Scientist: What is the target?

Colleague: A bacterial 2-iminobutanoate/2-iminopropanoate deaminase. The binder, a nanobody, sits at a site made of helices, strands and a loop, where arginines border aromatic and other hydrophobic side chains.

Scientist: The target sequence is: MVGWNNEVTFESDDFVDQVRRALQNIVTLLAEAGGRPEHLVRLVWYVTDREEYLRSQEALGRAYREVIGRHYPAMSVVEVKGLVEPGAKVEIEATAVIPDGDERPGREHRRGRREGGK

The starting nanobody is: EVQLVESGGGTVQPGGSLRLSCEVSGTFLSIWEAGWDRQAPGKQRELVATIVGGGSIEYADSVKGRFAISRDKDKNTVYLEMNNLKPEDTAVYYCDVFYLLRETLEHHHSWGQGTQVTVSS

Colleague: Numbering runs sequentially along each chain, not by an antibody scheme. All structures and effects on binding here are computed, not measured. Each step modifies the current lead, the best design so far.

Scientist: I'm worried E33Y/F98D/L105I might wreck binding. Should I be?

Colleague: Yes, binding is predicted to worsen greatly, and no reliable complex emerges. The binder's Glu33 forms salt bridges with target Arg65 and Arg70, Phe98 rests on target Tyr72 and Met75, and Leu105 meets target Arg50. Losing a paired charge while putting another against a hydrophobic patch is a plausible cause.

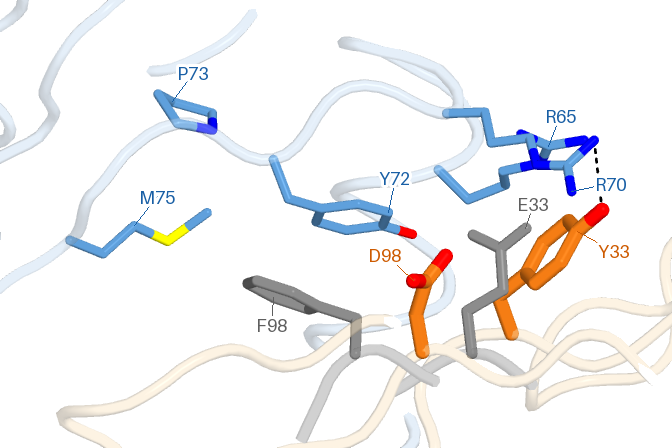
E33Y and F98D near target Arg65, Arg70, Tyr72 and Met75, with old side chains gray, new ones orange and target residues blue. Here and below, any dashes link polar atoms that lie close in one sampled model; the discussion ignores those that don't recur across predictions.

Scientist: Does E33D/H108R bind less or more avidly than the current lead?

Colleague: About equally, by prediction, so the lead stays. The shorter Asp33 still pairs with target Arg65 and Arg70 and hydrogen-bonds to Tyr72. Binder position 108 makes no lasting contact either way.

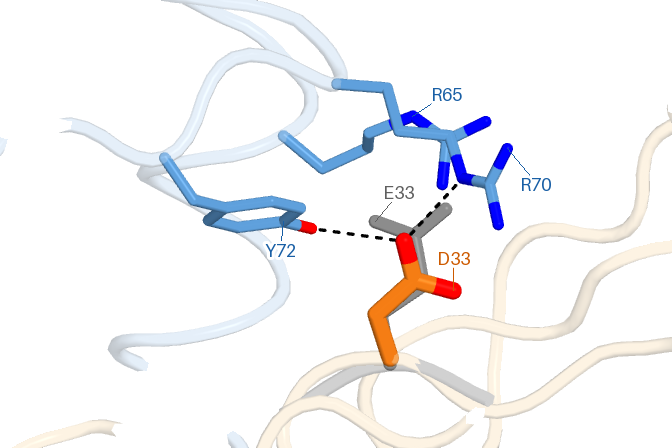
E33D beside target Arg65, Arg70 and Tyr72.

Scientist: Verdict on W32K/D96W?

Colleague: Highly detrimental in the model, with no trustworthy pose. The binder's Trp32, in CDR1, nestles among target Trp45, Gln57, Leu60, Gly61, Tyr64 and Met75, a largely hydrophobic pocket that probably suits lysine poorly. The binder also gives up Asp96, which pairs with target Arg70.

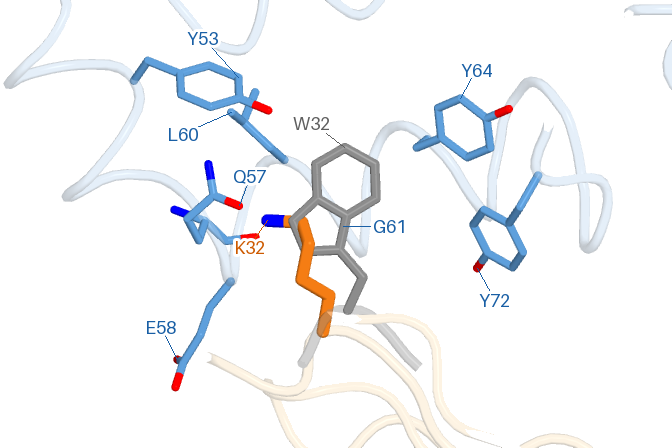
W32K, overlaid on the earlier pose, near target Gln57, Leu60 and Tyr64.

Scientist: Does W32N/G54V/L105G still hold on as well?

Colleague: No, it is expected to hold far less well, and its placement is uncertain. Asparagine is much smaller than the binder's Trp32, glycine removes the side chain touching target Arg50, and valine adds bulk where Gly54 grazes target Glu58 and Arg62. Any could contribute.

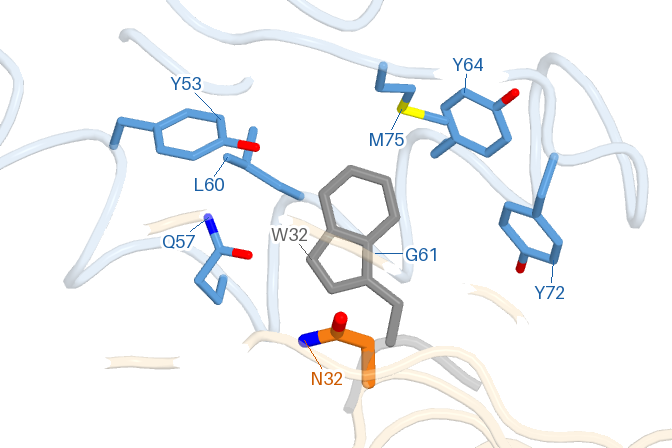
W32N, overlaid on the earlier pose, near target Leu60, Tyr64 and Met75.

Scientist: Would W32H/L105H/H107T hurt how it sticks?

Colleague: Yes, it's predicted to hurt badly, leaving no dependable pose. Histidine is aromatic but smaller and more polar than tryptophan, so it may underfill the pocket. The binder also loses Leu105 and His107, the latter hydrogen-bonding to target Tyr53 and touching Met75.

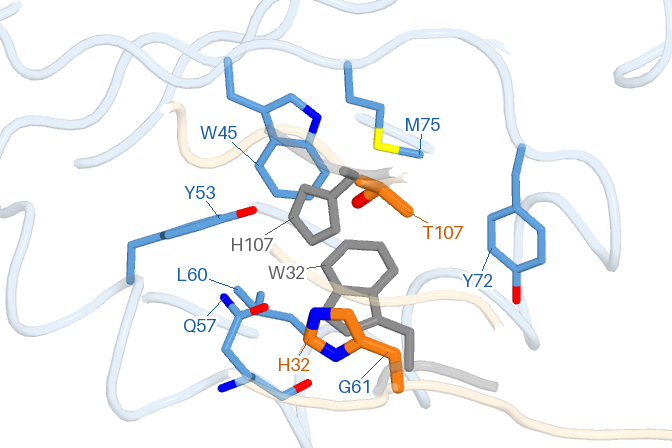
W32H and H107T, overlaid on the earlier pose, near target Trp45, Tyr53 and Met75.

Scientist: Does E33D/L101D weaken or strengthen the grip?

Colleague: It strengthens the predicted grip and becomes the current lead. Asp33 keeps the arginine pairing, while binder position 101 has no stable contact before or after. Elsewhere, binder Thr50 gains a hydrogen bond to target Arg65, and binder Arg102 one to the target's Leu54 backbone, though binder Ser30 loses its bond to Gln57. E33D's earlier neutral showing hints at an indirect effect of L101D, but neither appears alone.

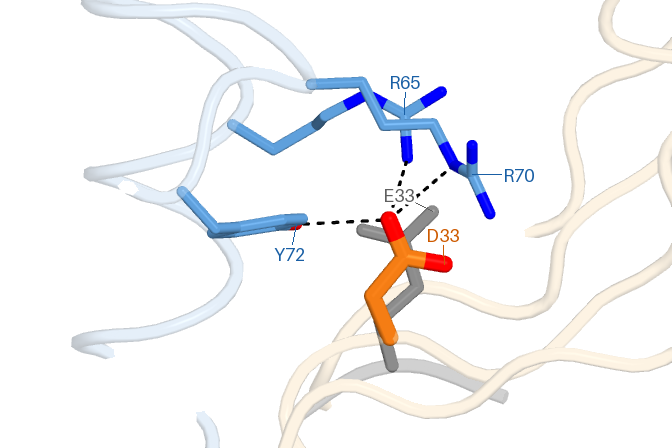
E33D with target Arg65, Arg70 and Tyr72.

Scientist: Should I worry about G54S/E58L/L100R?

Colleague: Yes, modelled binding falls sharply, with no credible pose. Besides changing Gly54, this removes the binder's own Glu58, a partner of target Arg65, and replaces Leu100, which lies against target Gln57. Trading an acid away and adding arginine probably suits this arginine-rich site poorly.

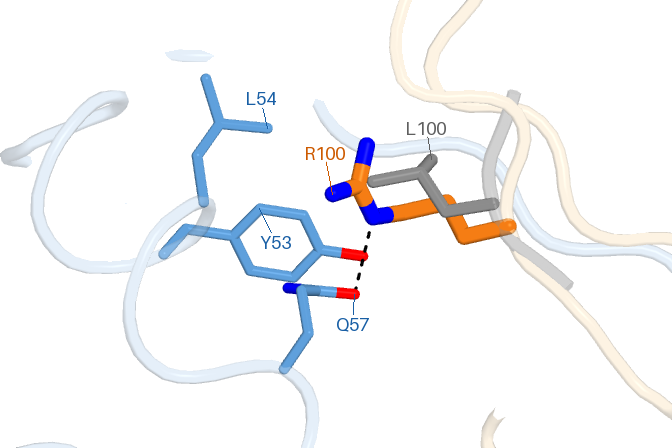
L100R near target Tyr53, Leu54 and Gln57.

Scientist: Is G54P/F98V a less or more avid binder?

Colleague: Less avid, in the prediction. Pro54 has no persistent target contact, and Val98 keeps target Tyr72 but misses Met75, presumably for lack of reach. Binder Arg102 also lets go of target Leu54.

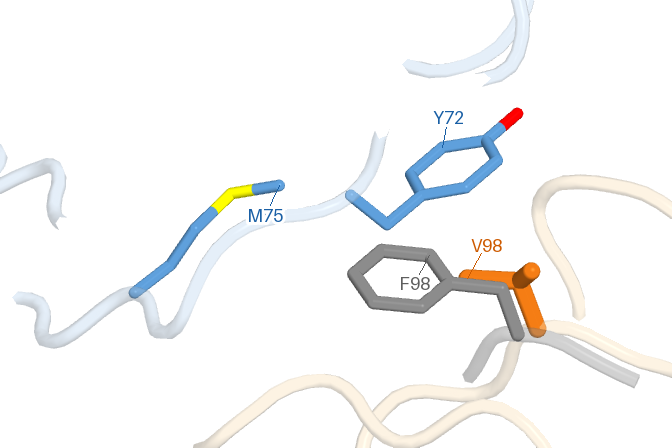
F98V beside target Tyr72 and Met75.

Scientist: Your verdict on F98L?

Colleague: Strongly detrimental, as computed. Leu98 touches target Tyr72 but loses Met75, and binder Asp33 loses its salt bridge to target Arg70. New backbone hydrogen bonds from CDR3 to target Met75 and Val77 don't compensate. This lone substitution suggests that hydrophobicity is not enough without phenylalanine's broad ring.

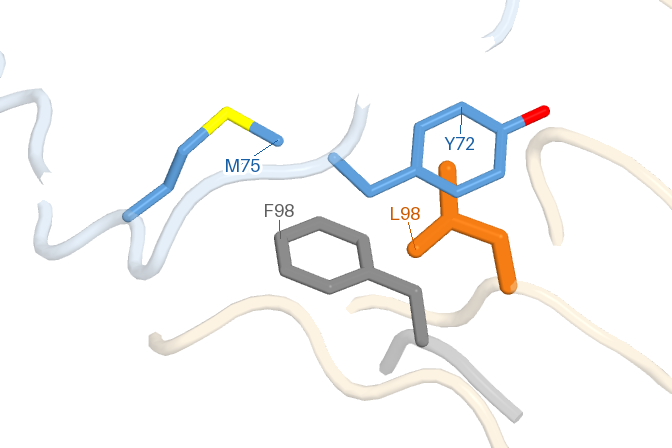
F98L beside target Tyr72 and Met75.

Scientist: Does G54F/F98R/L105P hold on as well as the lead?

Colleague: No, its predicted hold is far poorer, and no convincing complex forms. Phe54 adds bulk near target Glu58 and Arg62, and Arg98 brings charge to the hydrophobic patch. Proline may distort CDR3 where Leu105 now touches target Leu54.

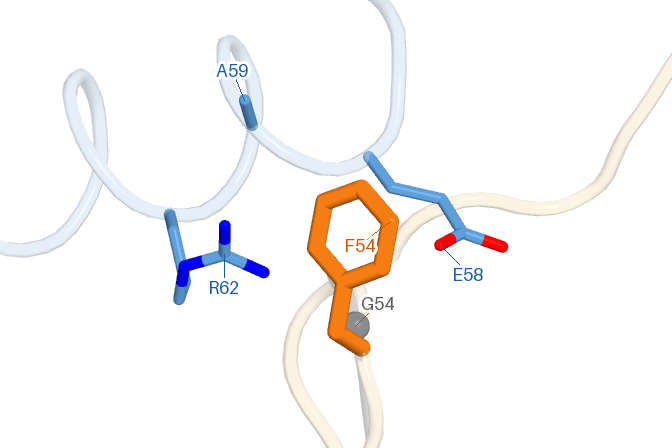
G54F, overlaid on the earlier pose, near target Glu58, Ala59 and Arg62.

Scientist: Would R102E hurt binding?

Colleague: No, it's predicted to help, and becomes the current lead. Glu102 still rests on target Leu54, though without arginine's hydrogen bond to that backbone. Binder Leu100 gains contact with target Tyr53, and Leu105 bonds backbone to backbone with target Val77. Glu102 forms no salt bridge, so the benefit may come from a better-seated CDR3 or less repulsion from the target's arginines.

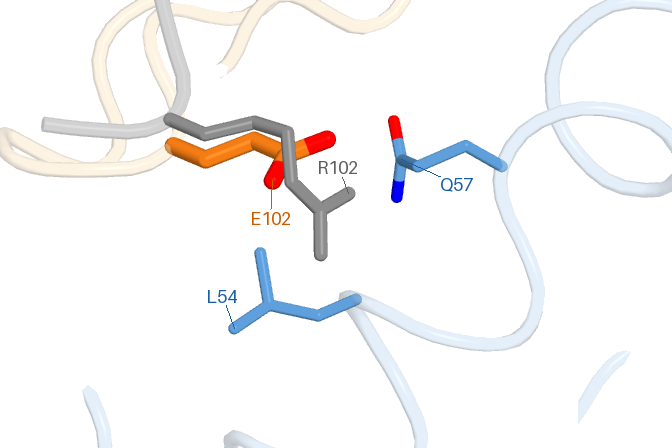
R102E near target Leu54 and Gln57.

Scientist: Does V52I weaken or strengthen the grip?

Colleague: It weakens it in the model. The binder's Val52, in CDR2, leans on target Arg65. Isoleucine also reaches target Arg62, while binder Leu105 stops packing against target Val77. Perhaps the extra bulk shifts the binder unfavorably.

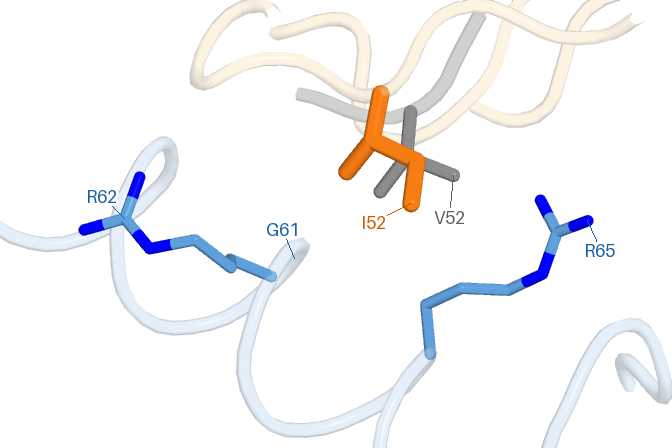
V52I near target Gly61, Arg62 and Arg65.

Scientist: Might D33I/G53S/H109R wreck binding?

Colleague: Yes, binding is predicted to be much worse. Ile33 touches target Tyr64 but forfeits the bonds to Arg65, Arg70 and Tyr72, the likeliest cause. That happens even as binder Ser53 hydrogen-bonds to the target's Glu58 backbone and binder Arg109 settles against Tyr72.

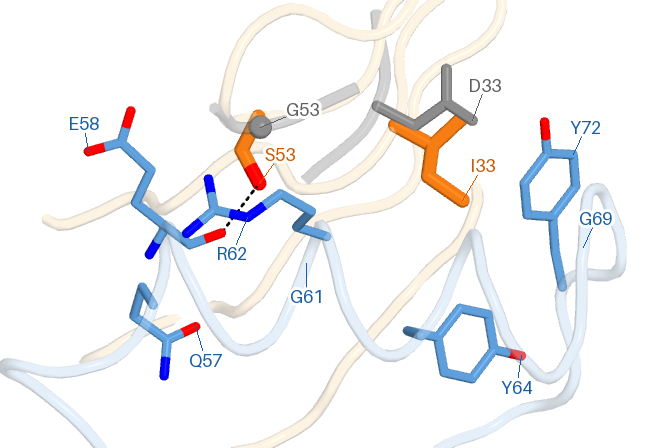
D33I and G53S near target Glu58, Tyr64 and Tyr72.

Scientist: Does T50R/F98L/L100N bind less or more avidly?

Colleague: Far less avidly, by prediction, with no clear pose. F98L is already costly alone. In addition, arginine replaces binder Thr50 next to target Arg70, inviting repulsion, and polar asparagine replaces the leucine lying on target Tyr53 and Gln57.

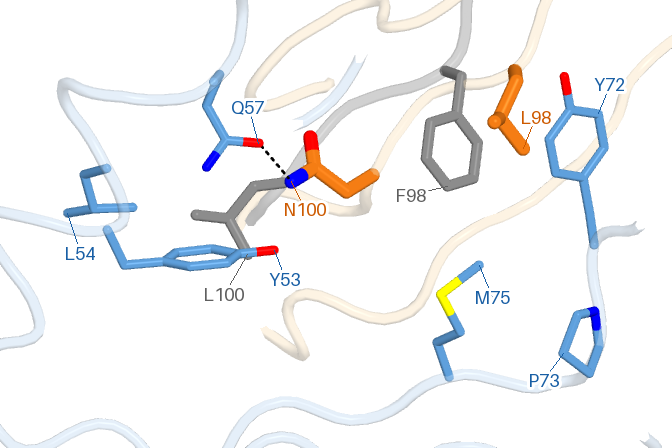
L100N and F98L near target Tyr53, Gln57, Tyr72 and Met75.

Scientist: And the verdict on D33Y/G53L/F98I?

Colleague: Very detrimental, the prediction says. Tyr33 touches target Tyr72 but cannot form salt bridges, and Ile98 misses target Met75. Leu53 adds contact with target Gln57 and Glu58, while binder His107 loses its bond to target Tyr53. The added packing seems a poor exchange.

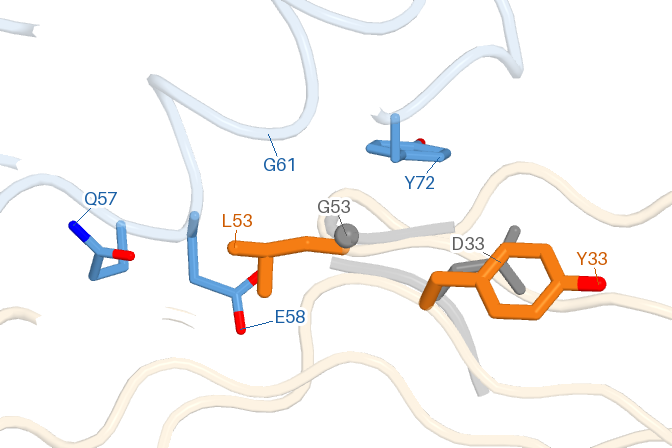
D33Y and G53L near target Gln57, Glu58 and Tyr72, with the old binder overlaid on the new pose.

Scientist: Does S30T/E102R hold on as well as before?

Colleague: No, it is expected to hold much less well. Binder position 30 still touches target Gln57, and position 102 target Leu54, so the contacts don't explain it. The drop fits the earlier preference for Glu102, though S30T may contribute.

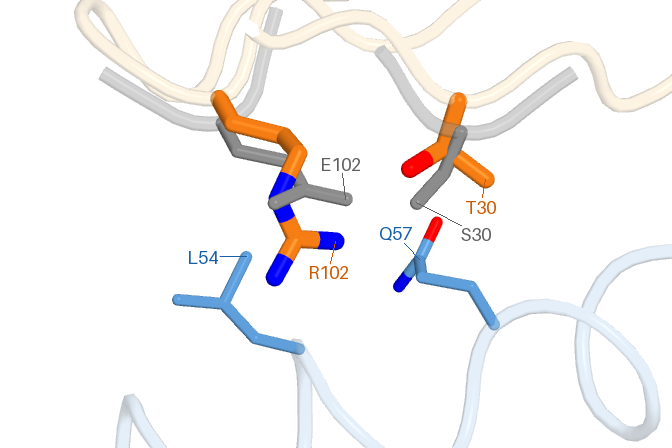
E102R and S30T near target Leu54 and Gln57.

Scientist: Would S30R/L100K hurt how it sticks?

Colleague: Yes, severely in the model, and no reliable pose remains. The binder's Ser30 and Leu100 both lie against target Gln57. Long, positive side chains there may crowd the helix or be repelled by the site's arginines.

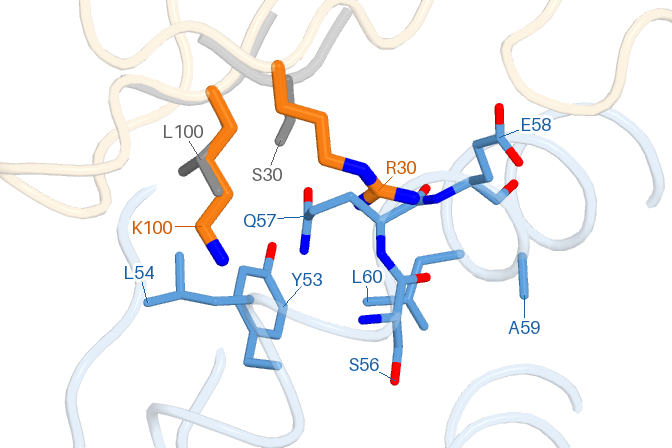
L100K and S30R, overlaid on the earlier pose, near target Tyr53, Leu54 and Gln57.

Scientist: Does D33E/D96M/H109L weaken or strengthen the grip?

Colleague: It strengthens the computed grip and becomes the current lead. The restored Glu33 keeps the salt bridges and adds packing against target Arg70. Met96 trades aspartate's salt bridge to Arg70 for contact with target Tyr72. Leu109 makes no lasting contact, where histidine only brushed those residues. Better cover of Tyr72 may help, but no substitution can be singled out.

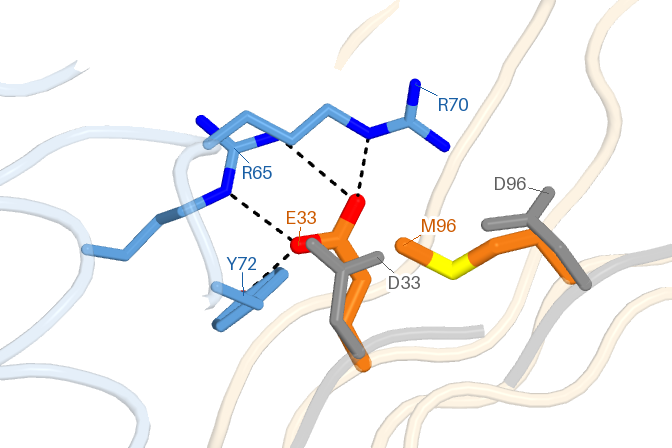
D33E and D96M beside target Arg65, Arg70 and Tyr72.

Scientist: Should I be worried about F98Y/L105N?

Colleague: Yes, binding is predicted to worsen greatly, so the lead stays. Tyr98 keeps target Tyr72 and Met75 and hydrogen-bonds to the Pro73 backbone. Asn105 keeps target Val77 and hydrogen-bonds to Arg50 instead of packing on it, while binder Glu33 loses packing against target Arg70. The contacts hardly explain such a fall; burying polar groups may cost more than the new bonds repay.

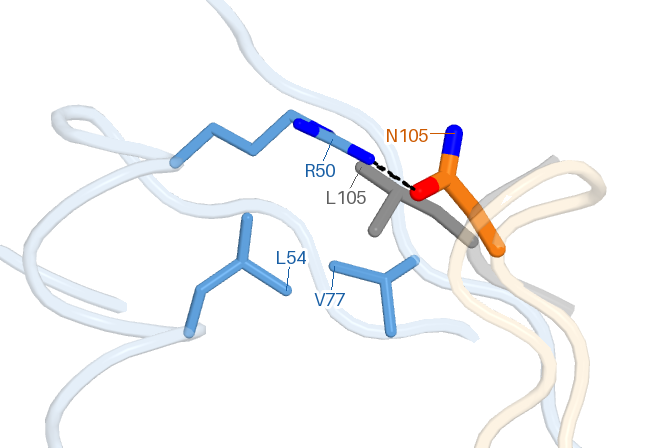
L105N near target Arg50, Leu54 and Val77.

Scientist: Which design comes out best overall?

Colleague: The one carrying D96M/L101D/R102E/H109L, with Glu33 as at the start. It is predicted to bind far better than the starting nanobody, with a confidently modelled interface.

Its sequence is: EVQLVESGGGTVQPGGSLRLSCEVSGTFLSIWEAGWDRQAPGKQRELVATIVGGGSIEYADSVKGRFAISRDKDKNTVYLEMNNLKPEDTAVYYCMVFYLDEETLEHHLSWGQGTQVTVSS

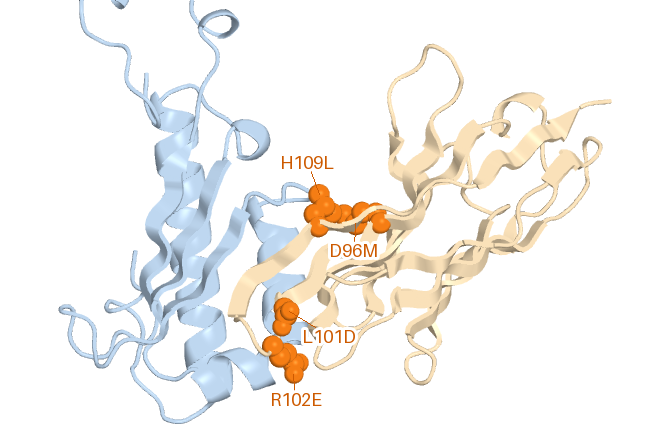
The final complex, with the target pale blue, the binder pale orange and side chains that differ from the start as orange spheres.

Scientist: So what does this target want from a binder?

Colleague: The predictions favor acids facing its Arg65 and Arg70: glutamate or aspartate at binder position 33, supported by binder Asp37 and Glu58. They favor Trp32 in the hydrophobic pocket, although it is only ever replaced alongside other residues, and Phe98 spanning target Tyr72 and Met75. Along CDR3, the best design uses Met96, Leu100 and Leu105 for packing, with Leu105 and His107 bonding to the target's strand backbone. At binder position 102 glutamate beats arginine, and at 52 valine beats isoleucine.

The predictions argue against losing the acid at 33 or the ring at 98 and, less certainly, against adding positive charge at the interface, replacing the packing leucines with polar residues or enlarging binder Gly53 and Gly54. Extra contacts alone do not ensure better predicted binding.